Client: The target is thioredoxin from Cytophagia: MTPINTTPSTVLILFYQTVGIEQCAVFEQLKAQFSNQAKFIMVEVGHNPEVANSFEINTATLPTIVEINNGKETWRHMGAFETNDMIQHLAGFHGQDMMYA

The starting antibody Fv, numbered sequentially along each chain, is: VH: EVQLVQSGAEVKKPGASVKVSCKASGYSFLPYYTHWVRQAPGQGLEWMGRIFPYNGETNYAQKFQGRVTMTRDTSISTAYMELSRLRSDDTAVYYCARIIGAYWGQGTLVTVSS VL: QSVLTQPPSVSEAPRQRVTISCSGSSSNIGVGFVHWYQQLPGKAPKLLIYYDDLRAAGVSDRFSGSKSGTSASLAISGLQSEDEADYYCAAWDSSLNEVVFGGGTKLTVL

The predicted pose of the binder on its target:
């Protein structure tokens, strides 16, 4: 019996402005670990102001991560993020669950 | 489930002010703008402004600049819209909304009559 | 005098297709995304389409959105009597720093 393959329905979007190498590197680590489970997109807000406006991104909270599942935004994280907090979120706690600040 | 629950209907006289509340539940309040939109009887939707709950920053439609104040109380996940110097053409249903994710409150009828 | 222009009304027979237009400018639709709302009589508006062409949760695939240049369209196929409603487009306007709505379109299913 041939296995049924499914395409990831989760998209993570990192909105950033003049982000230090640390935050971009964390996001790329997550992409390397979870690319079969989610699509990872980076948006630099200075070059993409209309995309940022359309997602209602406020610059006071950059970097901001937006999670979209099946075409619906389910979660948003404001400010700096740590690899382990994001791994825990992706492994089982997403949507409205805000376990780490 | 996401809910936006608004305060009840109000009857006001011209010159008064009204303050409508909008309590959010079922979602993270801070990272999402709360918008205020009104609809006069038989008319279309009219955007009044928005507030970003994290820091309280506002954008007001030019038409309402100087008459509208939007605030929030983050401890109870509640947004407020206050409209001052009311006149009869401010009679409308006032909605709060989260435009992204598409959640609207049930609406608050404000009637301004002498 | 809405910033976005919609026809005031459209009508079409059951099971047919209708298109509702929304005309804007380079400061709103031309540079940003369009959202569409359905408002049934006596009800709050409900999101149908966001970011030009994404259907909101629970919205039938009979509804579709598209954008070209400074104009957007909402298409409804297989019309049913329950589709009778007012329909509004909305976008951010970068010149005004405001959300702008179309004037609304009343759909009648004959």
């Amino acid at each position: 019996m041939t296995p049924i393959n499914t395409t990831p329905s989760t998209v993570l979007i990192l909105f950033y402005q003049t982000v230090g190498i640390e935050q971009c590197a964390v996001f790329e680590q997550l992409k390397a670990q979870f690319s079969n489970q989610a699509k990872f997109i980076m948006v630099e807000v200075g070059h993409n102001p209309e995309v940022a406006n359309s997602f209602e991104i406020n610059t006071a909270t950059l970097p901001t991560i937006v999670e979209i599942n099946n075409g619906k935004e389910t979660w948003r994280h404001m400010g700096a993020f740590e690899t382990n907090d994001m791994i825990q979120h992706l492994a089982g706690f997403h949507g409205q669950d805000m376990m780490y600040a | 489930e996401v809910q936006l629950v608004q305060s009840g209907a109000e009857v006001k006289k011209p010159g008064a002010s009204v303050k409508v509340s909008c309590k959010a539940s079922g979602y993270s309040f801070l990272p999402y703008y709360t918008h205020w939109v009104r609809q006069a009887p038989g008319q279309g939707l009219e955007w009044m402004g928005r507030i970003f709950p994290y820091n309280g920053e506002t954008n007001y439609a030019q038409k309402f600049q100087g008459r509208v104040t939007m605030t929030r109380d983050t401890s109870i996940s509640t947004a407020y819209m206050e409209l001052s110097r009311l006149r009869s053409d401010d009679t409308a249903v006032y909605y709060c909304a989260r435009i992204i994710g598409a959640y609207w409150g049930q609406g608050t009828l404000v009637t301004v009559s002498s | 005098q809405s910033v976005l222009t919609q026809p005031p009304s459209v009508s079409e027979a059951p099971r047919q297709r209708v298109t509702i237009s929304c005309s804007g400018s380079s400061s709103n639709i031309g540079v940003g995304f369009v959202h569409w709302y359905q408002q049934l009589p006596g009800k709050a508006p409900k999101l149908l389409i966001y970011y030009d062409d994404l259907r909101a949760a629970g919205v039938s695939d009979r509804f579709s959105g598209s954008k070209s240049g400074t104009s957007a369209s909402l298409a409804i196929s297989g019309l049913q009597s329950e589709d009778e409603a007012d329909y509004y487009c909305a976008a951010w306007d970068s010149s005004l720093n405001e959300v702008v709505f179309g004037g609304g379109t009343k759909l009648t299913v004959l």

Consultant: All structures and outcomes here are computed, and none is confirmed by experiment.

Client: What do heavy-chain p.Pro53Gly and light-chain p.Tyr50Asn do?

Consultant: Predicted binding is improved, and this variant becomes the template for further substitutions. Light-chain Asn50 keeps tyrosine's hydrogen bond to the target's Gly71 backbone, while heavy-chain position 53 makes no lasting contact either way. The pose shifts and heavy-chain Tyr103 settles against target Lys72, but neither substitution can be credited alone.

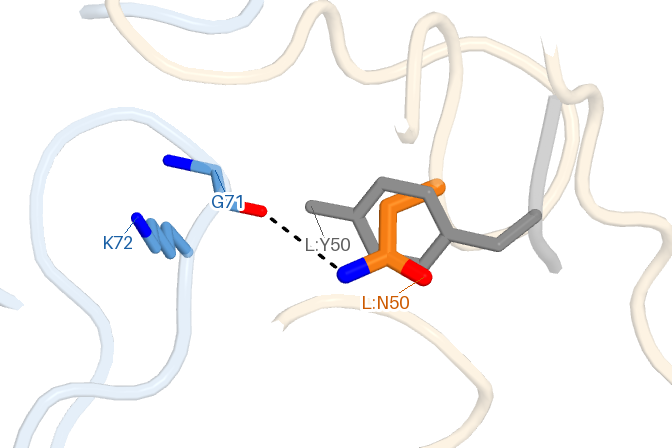
Light-chain p.Tyr50Asn, with the old side chain gray, the new one orange, and target Gly71 and Lys72 blue. Each close-up shows one of several predicted models, with close polar atoms joined by dashes; the text follows the consensus of the predictions, so the two can differ.

Client: And heavy-chain p.Arg50Glu with p.Phe52Tyr?

Consultant: That variant ranks lower. Tyr52 keeps the packing against target Asn58 and Thr61 and adds a hydrogen bond to Thr61. However, an arginine grazing target Glu56 becomes an acid with no stable partner, possibly an unfavorable charge there.

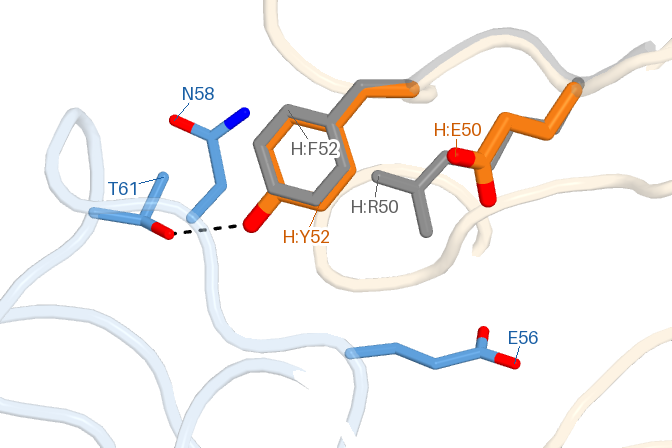
Heavy-chain p.Phe52Tyr and p.Arg50Glu with target Glu56, Asn58 and Thr61.

Client: What about heavy-chain p.Tyr27His and p.Gly101Arg with light-chain p.Gly32Phe?

Consultant: Predicted affinity is higher, so all three enter the template. Arg101 gives CDR-H3 a salt bridge to target Glu56, and Phe32 covers target Glu50 and Asn53, where glycine only brushed Ser54. These gains plausibly outweigh position 27's lost contact with target Tyr100.

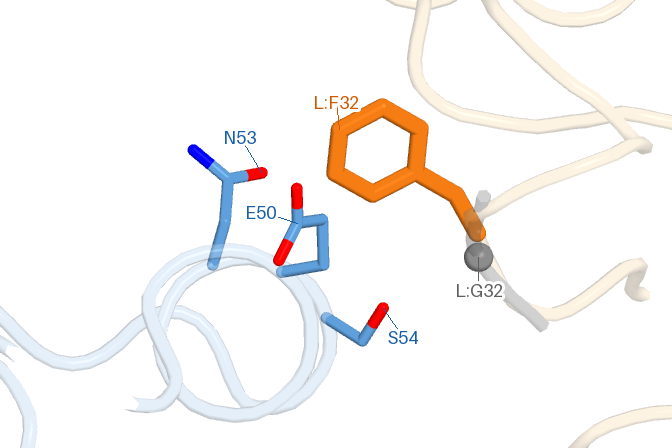
Light-chain p.Gly32Phe with target Glu50, Asn53 and Ser54.

Client: Heavy-chain p.Tyr32Leu with light-chain p.Phe32Val?

Consultant: The pair is predicted to be harmful. Leucine still meets target Arg76 but loses tyrosine's hydrogen bond and packing with Glu73. Valine hardly reaches the target helix that phenylalanine covered, so both replacements may be too short.

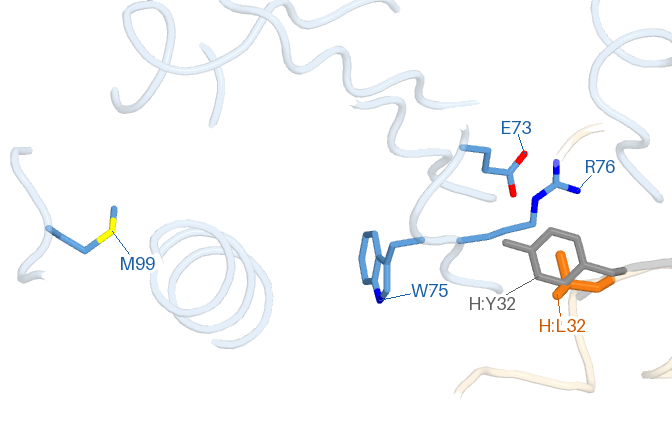
Heavy-chain p.Tyr32Leu with target Glu73, Trp75 and Arg76.

Client: How do heavy-chain p.Phe52His and p.Arg101Ala fare?

Consultant: Predicted binding is reduced. The smaller histidine ring touches target Asn58 but no longer Thr61, and alanine cannot form the salt bridge to Glu56. Either loss could be responsible.

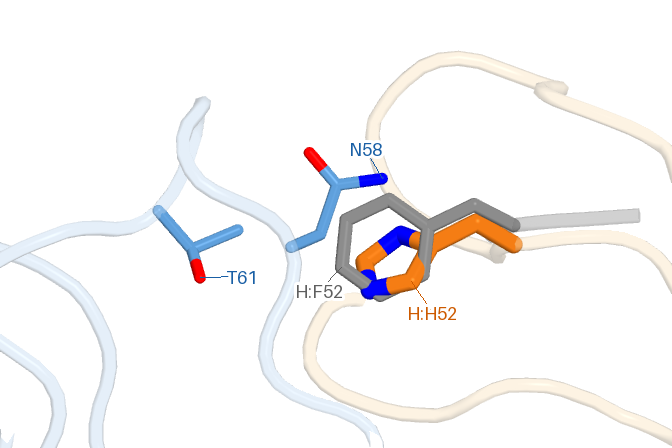
Heavy-chain p.Phe52His with target Asn58 and Thr61.

Client: Heavy-chain p.His27Tyr with light-chain p.Phe32Glu?

Consultant: This ranks lower. The restored tyrosine finds no stable contact. Glutamate trades packing on target Asn53 for a hydrogen bond to Ser54 and lies against Glu50, where like charges may repel.

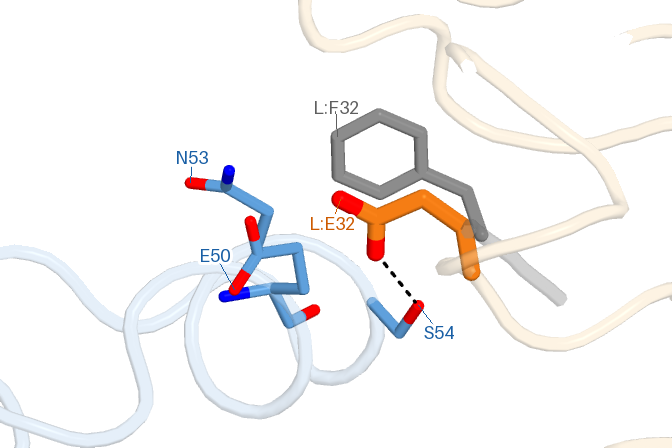
Light-chain p.Phe32Glu with target Glu50, Asn53 and Ser54.

Client: What of heavy-chain p.Pro31Ala and p.Tyr103Gly with light-chain p.Ala57Leu?

Consultant: Predicted affinity is lower. Ala31 and Leu57 preserve their predecessors' packing, but glycine gives up tyrosine's hydrogen bond and packing with target Lys72. Heavy-chain Arg101 also switches from target Glu56 to Glu73, which loses other packing.

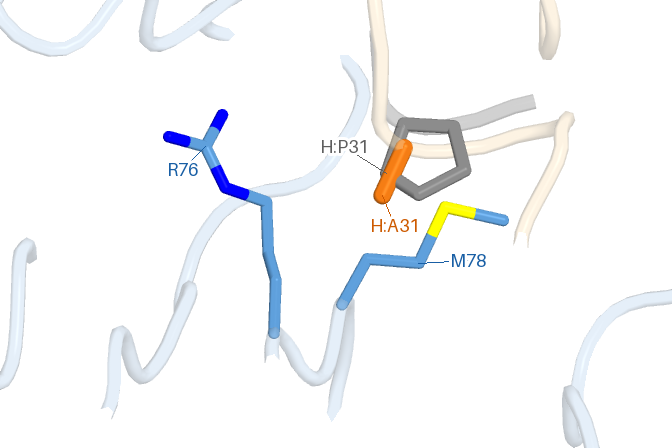
Heavy-chain p.Pro31Ala with target Arg76 and Met78.

Client: Heavy-chain p.Tyr33Leu with light-chain p.Val31Phe and p.Asn50Asp?

Consultant: Predicted binding is greatly reduced. Leucine stays against target Glu56 but cannot supply tyrosine's hydrogen bond to Asn58. Asp50 has no steady partner, and heavy-chain Arg50 loses a salt bridge to target Glu56. Phe31's added contact with target Pro49 evidently does not compensate.

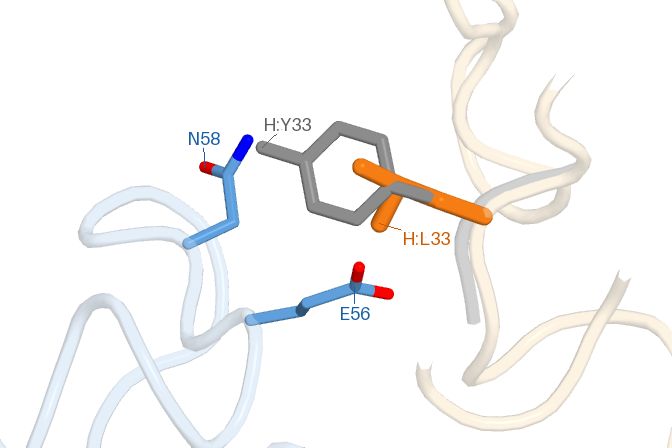
Heavy-chain p.Tyr33Leu with target Glu56 and Asn58.

Client: Heavy-chain p.Ile100Thr with light-chain p.Val99Lys?

Consultant: The pair is predicted to be helpful and joins the template. The smaller threonine retains the packing against target Phe55 and Glu56, while lysine brings a positive charge just within reach of Glu56. Heavy-chain Arg50 and Arg101 lose their salt bridges there, but heavy-chain Tyr32 and Arg101 gain hydrogen bonds to the target backbone at Arg76 and Glu73, respectively. The benefit may therefore be indirect.

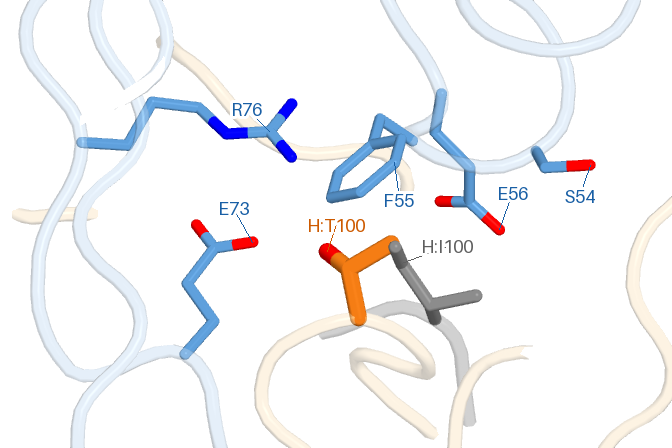
Heavy-chain p.Ile100Thr with target Phe55, Glu56, Glu73 and Arg76.

Client: And heavy-chain p.Phe52Asn with light-chain p.Tyr51Ile?

Consultant: That ranks far lower. In the template, Phe52 rests against target Asn58 and Thr61, and Tyr51 against target Ser54 and Phe55. Losing both rings may remove important support, but the variant cannot be placed reliably, so its contacts are unknown.

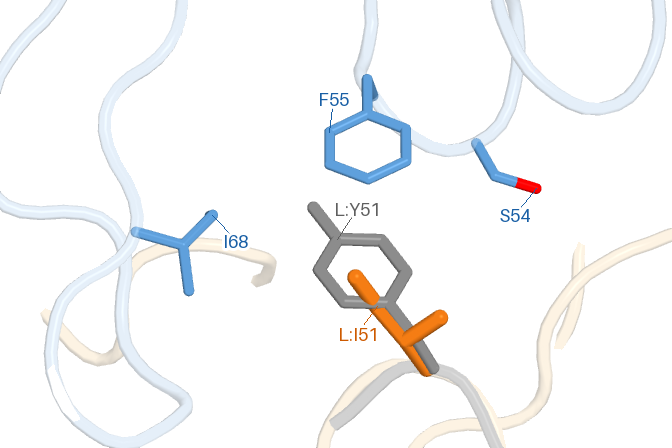
Light-chain p.Tyr51Ile, overlaid on the template's pose, with target Ser54, Phe55 and Ile68.

Client: What about heavy-chain p.Tyr32His and p.Thr100Asn with light-chain p.Phe32Glu?

Consultant: Predicted affinity is lower. Histidine keeps only the packing against target Arg76, and asparagine exchanges contact with Phe55 and Glu56 for a hydrogen bond to the Ser54 backbone. Glutamate bonds to target Asn53 and Ser54, suggesting that extra polar contacts do not make up for those lost.

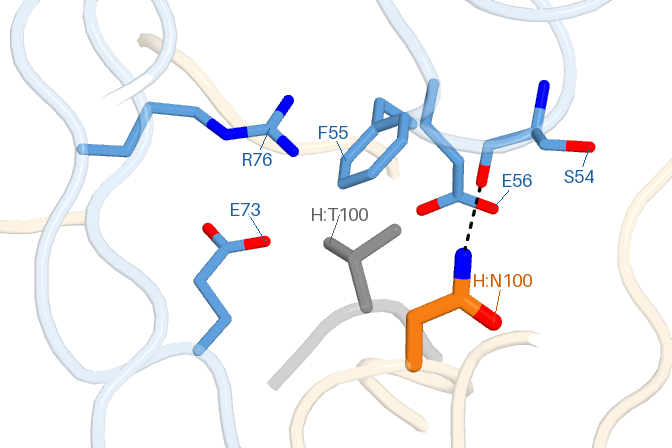
Heavy-chain p.Thr100Asn with target Ser54, Phe55 and Glu56.

Client: Heavy-chain p.Pro31Thr with p.His35Phe?

Consultant: Together they are predicted to be very harmful. Both positions keep their packing, but each loses a hydrogen bond: from position 31's backbone to target Arg76, and from histidine to target Glu56. A nonpolar ring probably suits that carboxylate poorly.

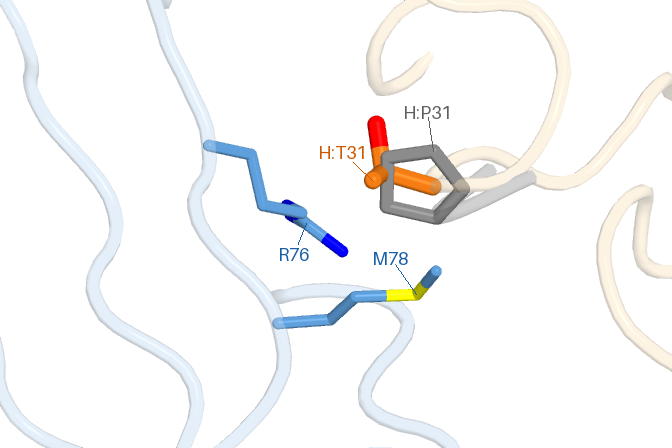
Heavy-chain p.Pro31Thr with target Arg76 and Met78.

Client: How about heavy-chain p.Tyr32Asn with light-chain p.Ala57Ile?

Consultant: Predicted binding is reduced. Isoleucine adds packing against target Asn70 and Lys72, but asparagine loses tyrosine's hydrogen bonds to Glu73 and the Arg76 backbone. Polarity without tyrosine's reach seems insufficient.

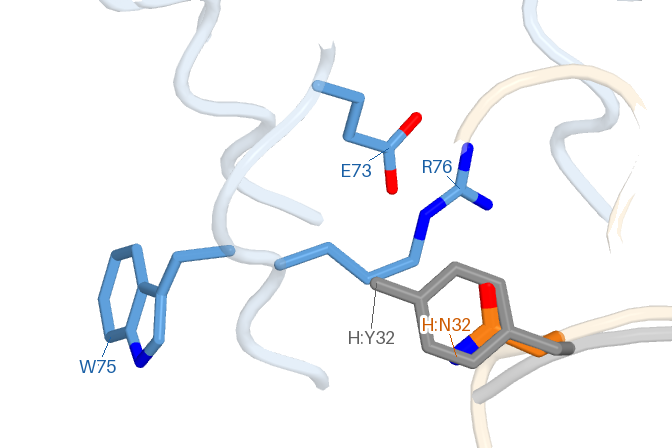
Heavy-chain p.Tyr32Asn with target Glu73, Trp75 and Arg76.

Client: Heavy-chain p.Tyr32Asp with p.Ala102Arg?

Consultant: Predicted affinity is much lower. Aspartate forms a salt bridge with target Arg76, but sacrifices tyrosine's hydrogen bonds and sits close to Glu73, which probably repels it. Arginine, like alanine, only skims target Lys72.

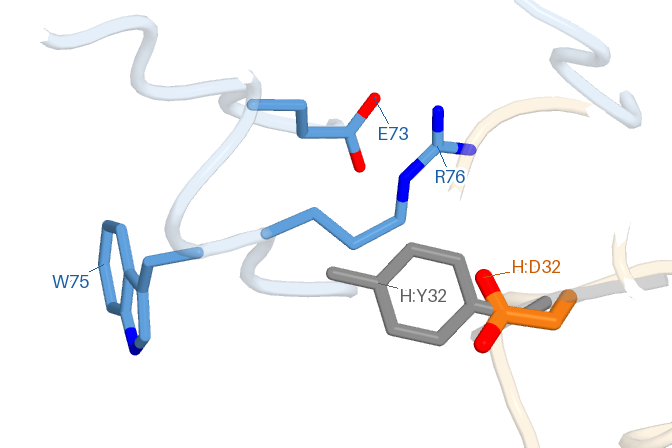
Heavy-chain p.Tyr32Asp with target Glu73, Trp75 and Arg76.

Client: Heavy-chain p.Thr100Gly with light-chain p.Phe32Glu and p.Asn50Tyr?

Consultant: This variant ranks far lower. Glycine gives up target Phe55 and Glu56, and glutamate scarcely meets Glu50 and Asn53. Tyr50 keeps the bond to target Gly71, but heavy-chain Arg101 loses its bonds to the target backbone, perhaps because glycine loosens CDR-H3.

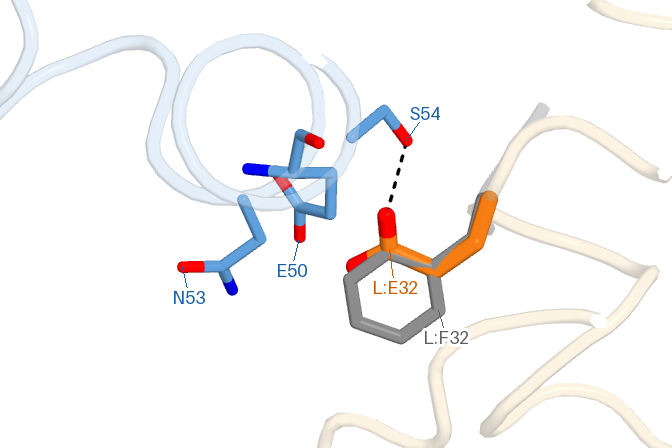
Light-chain p.Phe32Glu with target Glu50, Asn53 and Ser54.

Client: And heavy-chain p.Tyr33Val and p.Ala102Gln with light-chain p.Trp92Thr?

Consultant: Predicted binding is sharply reduced. Valine loses the hydrogen bond to target Asn58, and nearby heavy-chain residues shed contacts with target Ala60, Arg76 and Met78. Glutamine gains a bond to the target's Gly71 backbone, and threonine replaces tryptophan's packing on Asn53 with a hydrogen bond, apparently without offsetting the losses.

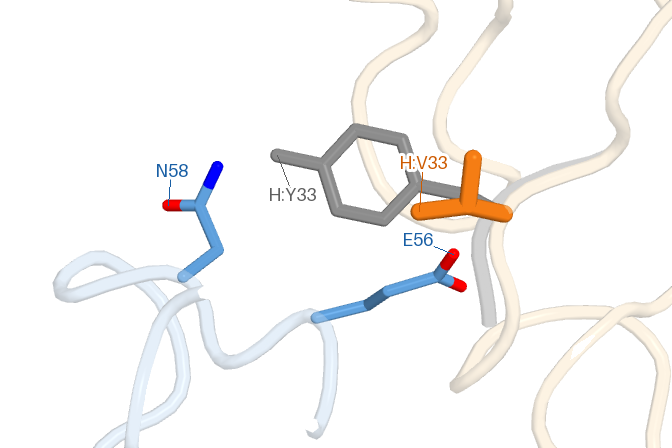
Heavy-chain p.Tyr33Val with target Glu56 and Asn58.

Client: Heavy-chain p.Tyr32Ile with light-chain p.Val31Pro and p.Phe33Tyr?

Consultant: The combination is predicted to be strongly harmful. Isoleucine makes only glancing contact with target Glu73 and Arg76, a likely cost. Proline still meets target Glu50, while the new tyrosine moves from Val51 to Phe55, which loses its contact with heavy-chain Thr100.

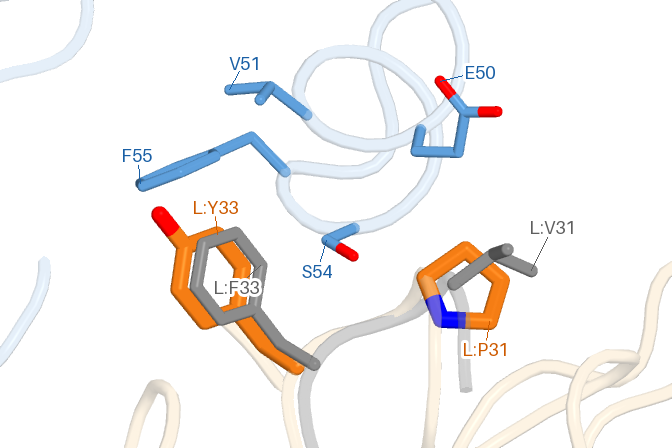
Light-chain p.Phe33Tyr and p.Val31Pro with target Glu50, Val51, Ser54 and Phe55.

Client: Which design is best overall?

Consultant: The template carrying heavy-chain p.Tyr27His, p.Pro53Gly, p.Ile100Thr and p.Gly101Arg with light-chain p.Gly32Phe, p.Tyr50Asn and p.Val99Lys. It ranks far higher than the start, with a confidently predicted interface. Its sequence is: VH: EVQLVQSGAEVKKPGASVKVSCKASGHSFLPYYTHWVRQAPGQGLEWMGRIFGYNGETNYAQKFQGRVTMTRDTSISTAYMELSRLRSDDTAVYYCARITRAYWGQGTLVTVSS VL: QSVLTQPPSVSEAPRQRVTISCSGSSSNIGVFFVHWYQQLPGKAPKLLINYDDLRAAGVSDRFSGSKSGTSASLAISGLQSEDEADYYCAAWDSSLNEKVFGGGTKLTVL

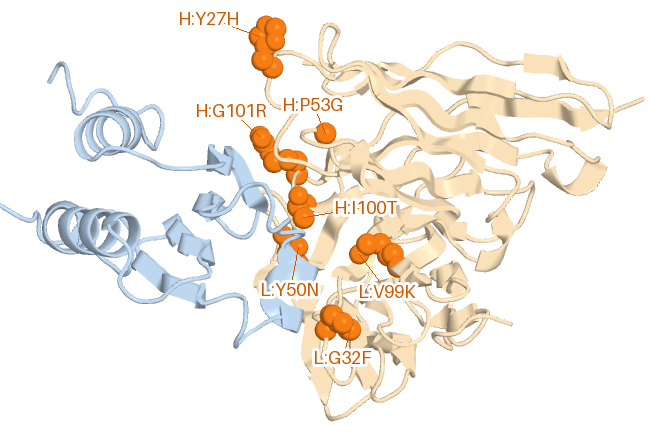
The final complex, with the target pale blue, the binder pale orange and substituted side chains as orange spheres.

Client: So what does this target want from a binder?

Consultant: The predictions favor aromatic packing combined with well-placed hydrogen bonds, although the substitutions come in groups, so individual roles are inferred. On the heavy chain, they favor Tyr32 spanning target Glu73 and Arg76, Tyr33 bonding to target Asn58, His35 bonding to target Glu56, and Phe52 against target Asn58 and Thr61. In CDR-H3, compact Thr100 suits target Phe55 and Glu56, and long Arg101 reaches the target backbone at Glu73 and Thr74.

On the light chain, they favor rings at Phe32, Phe33, Tyr51 and Trp92 along the target helix from Glu50 to Phe55. They disfavor shrinking these aromatics, placing acids at position 32 of either chain beside the target's glutamates, and giving up packing merely to add a hydrogen bond.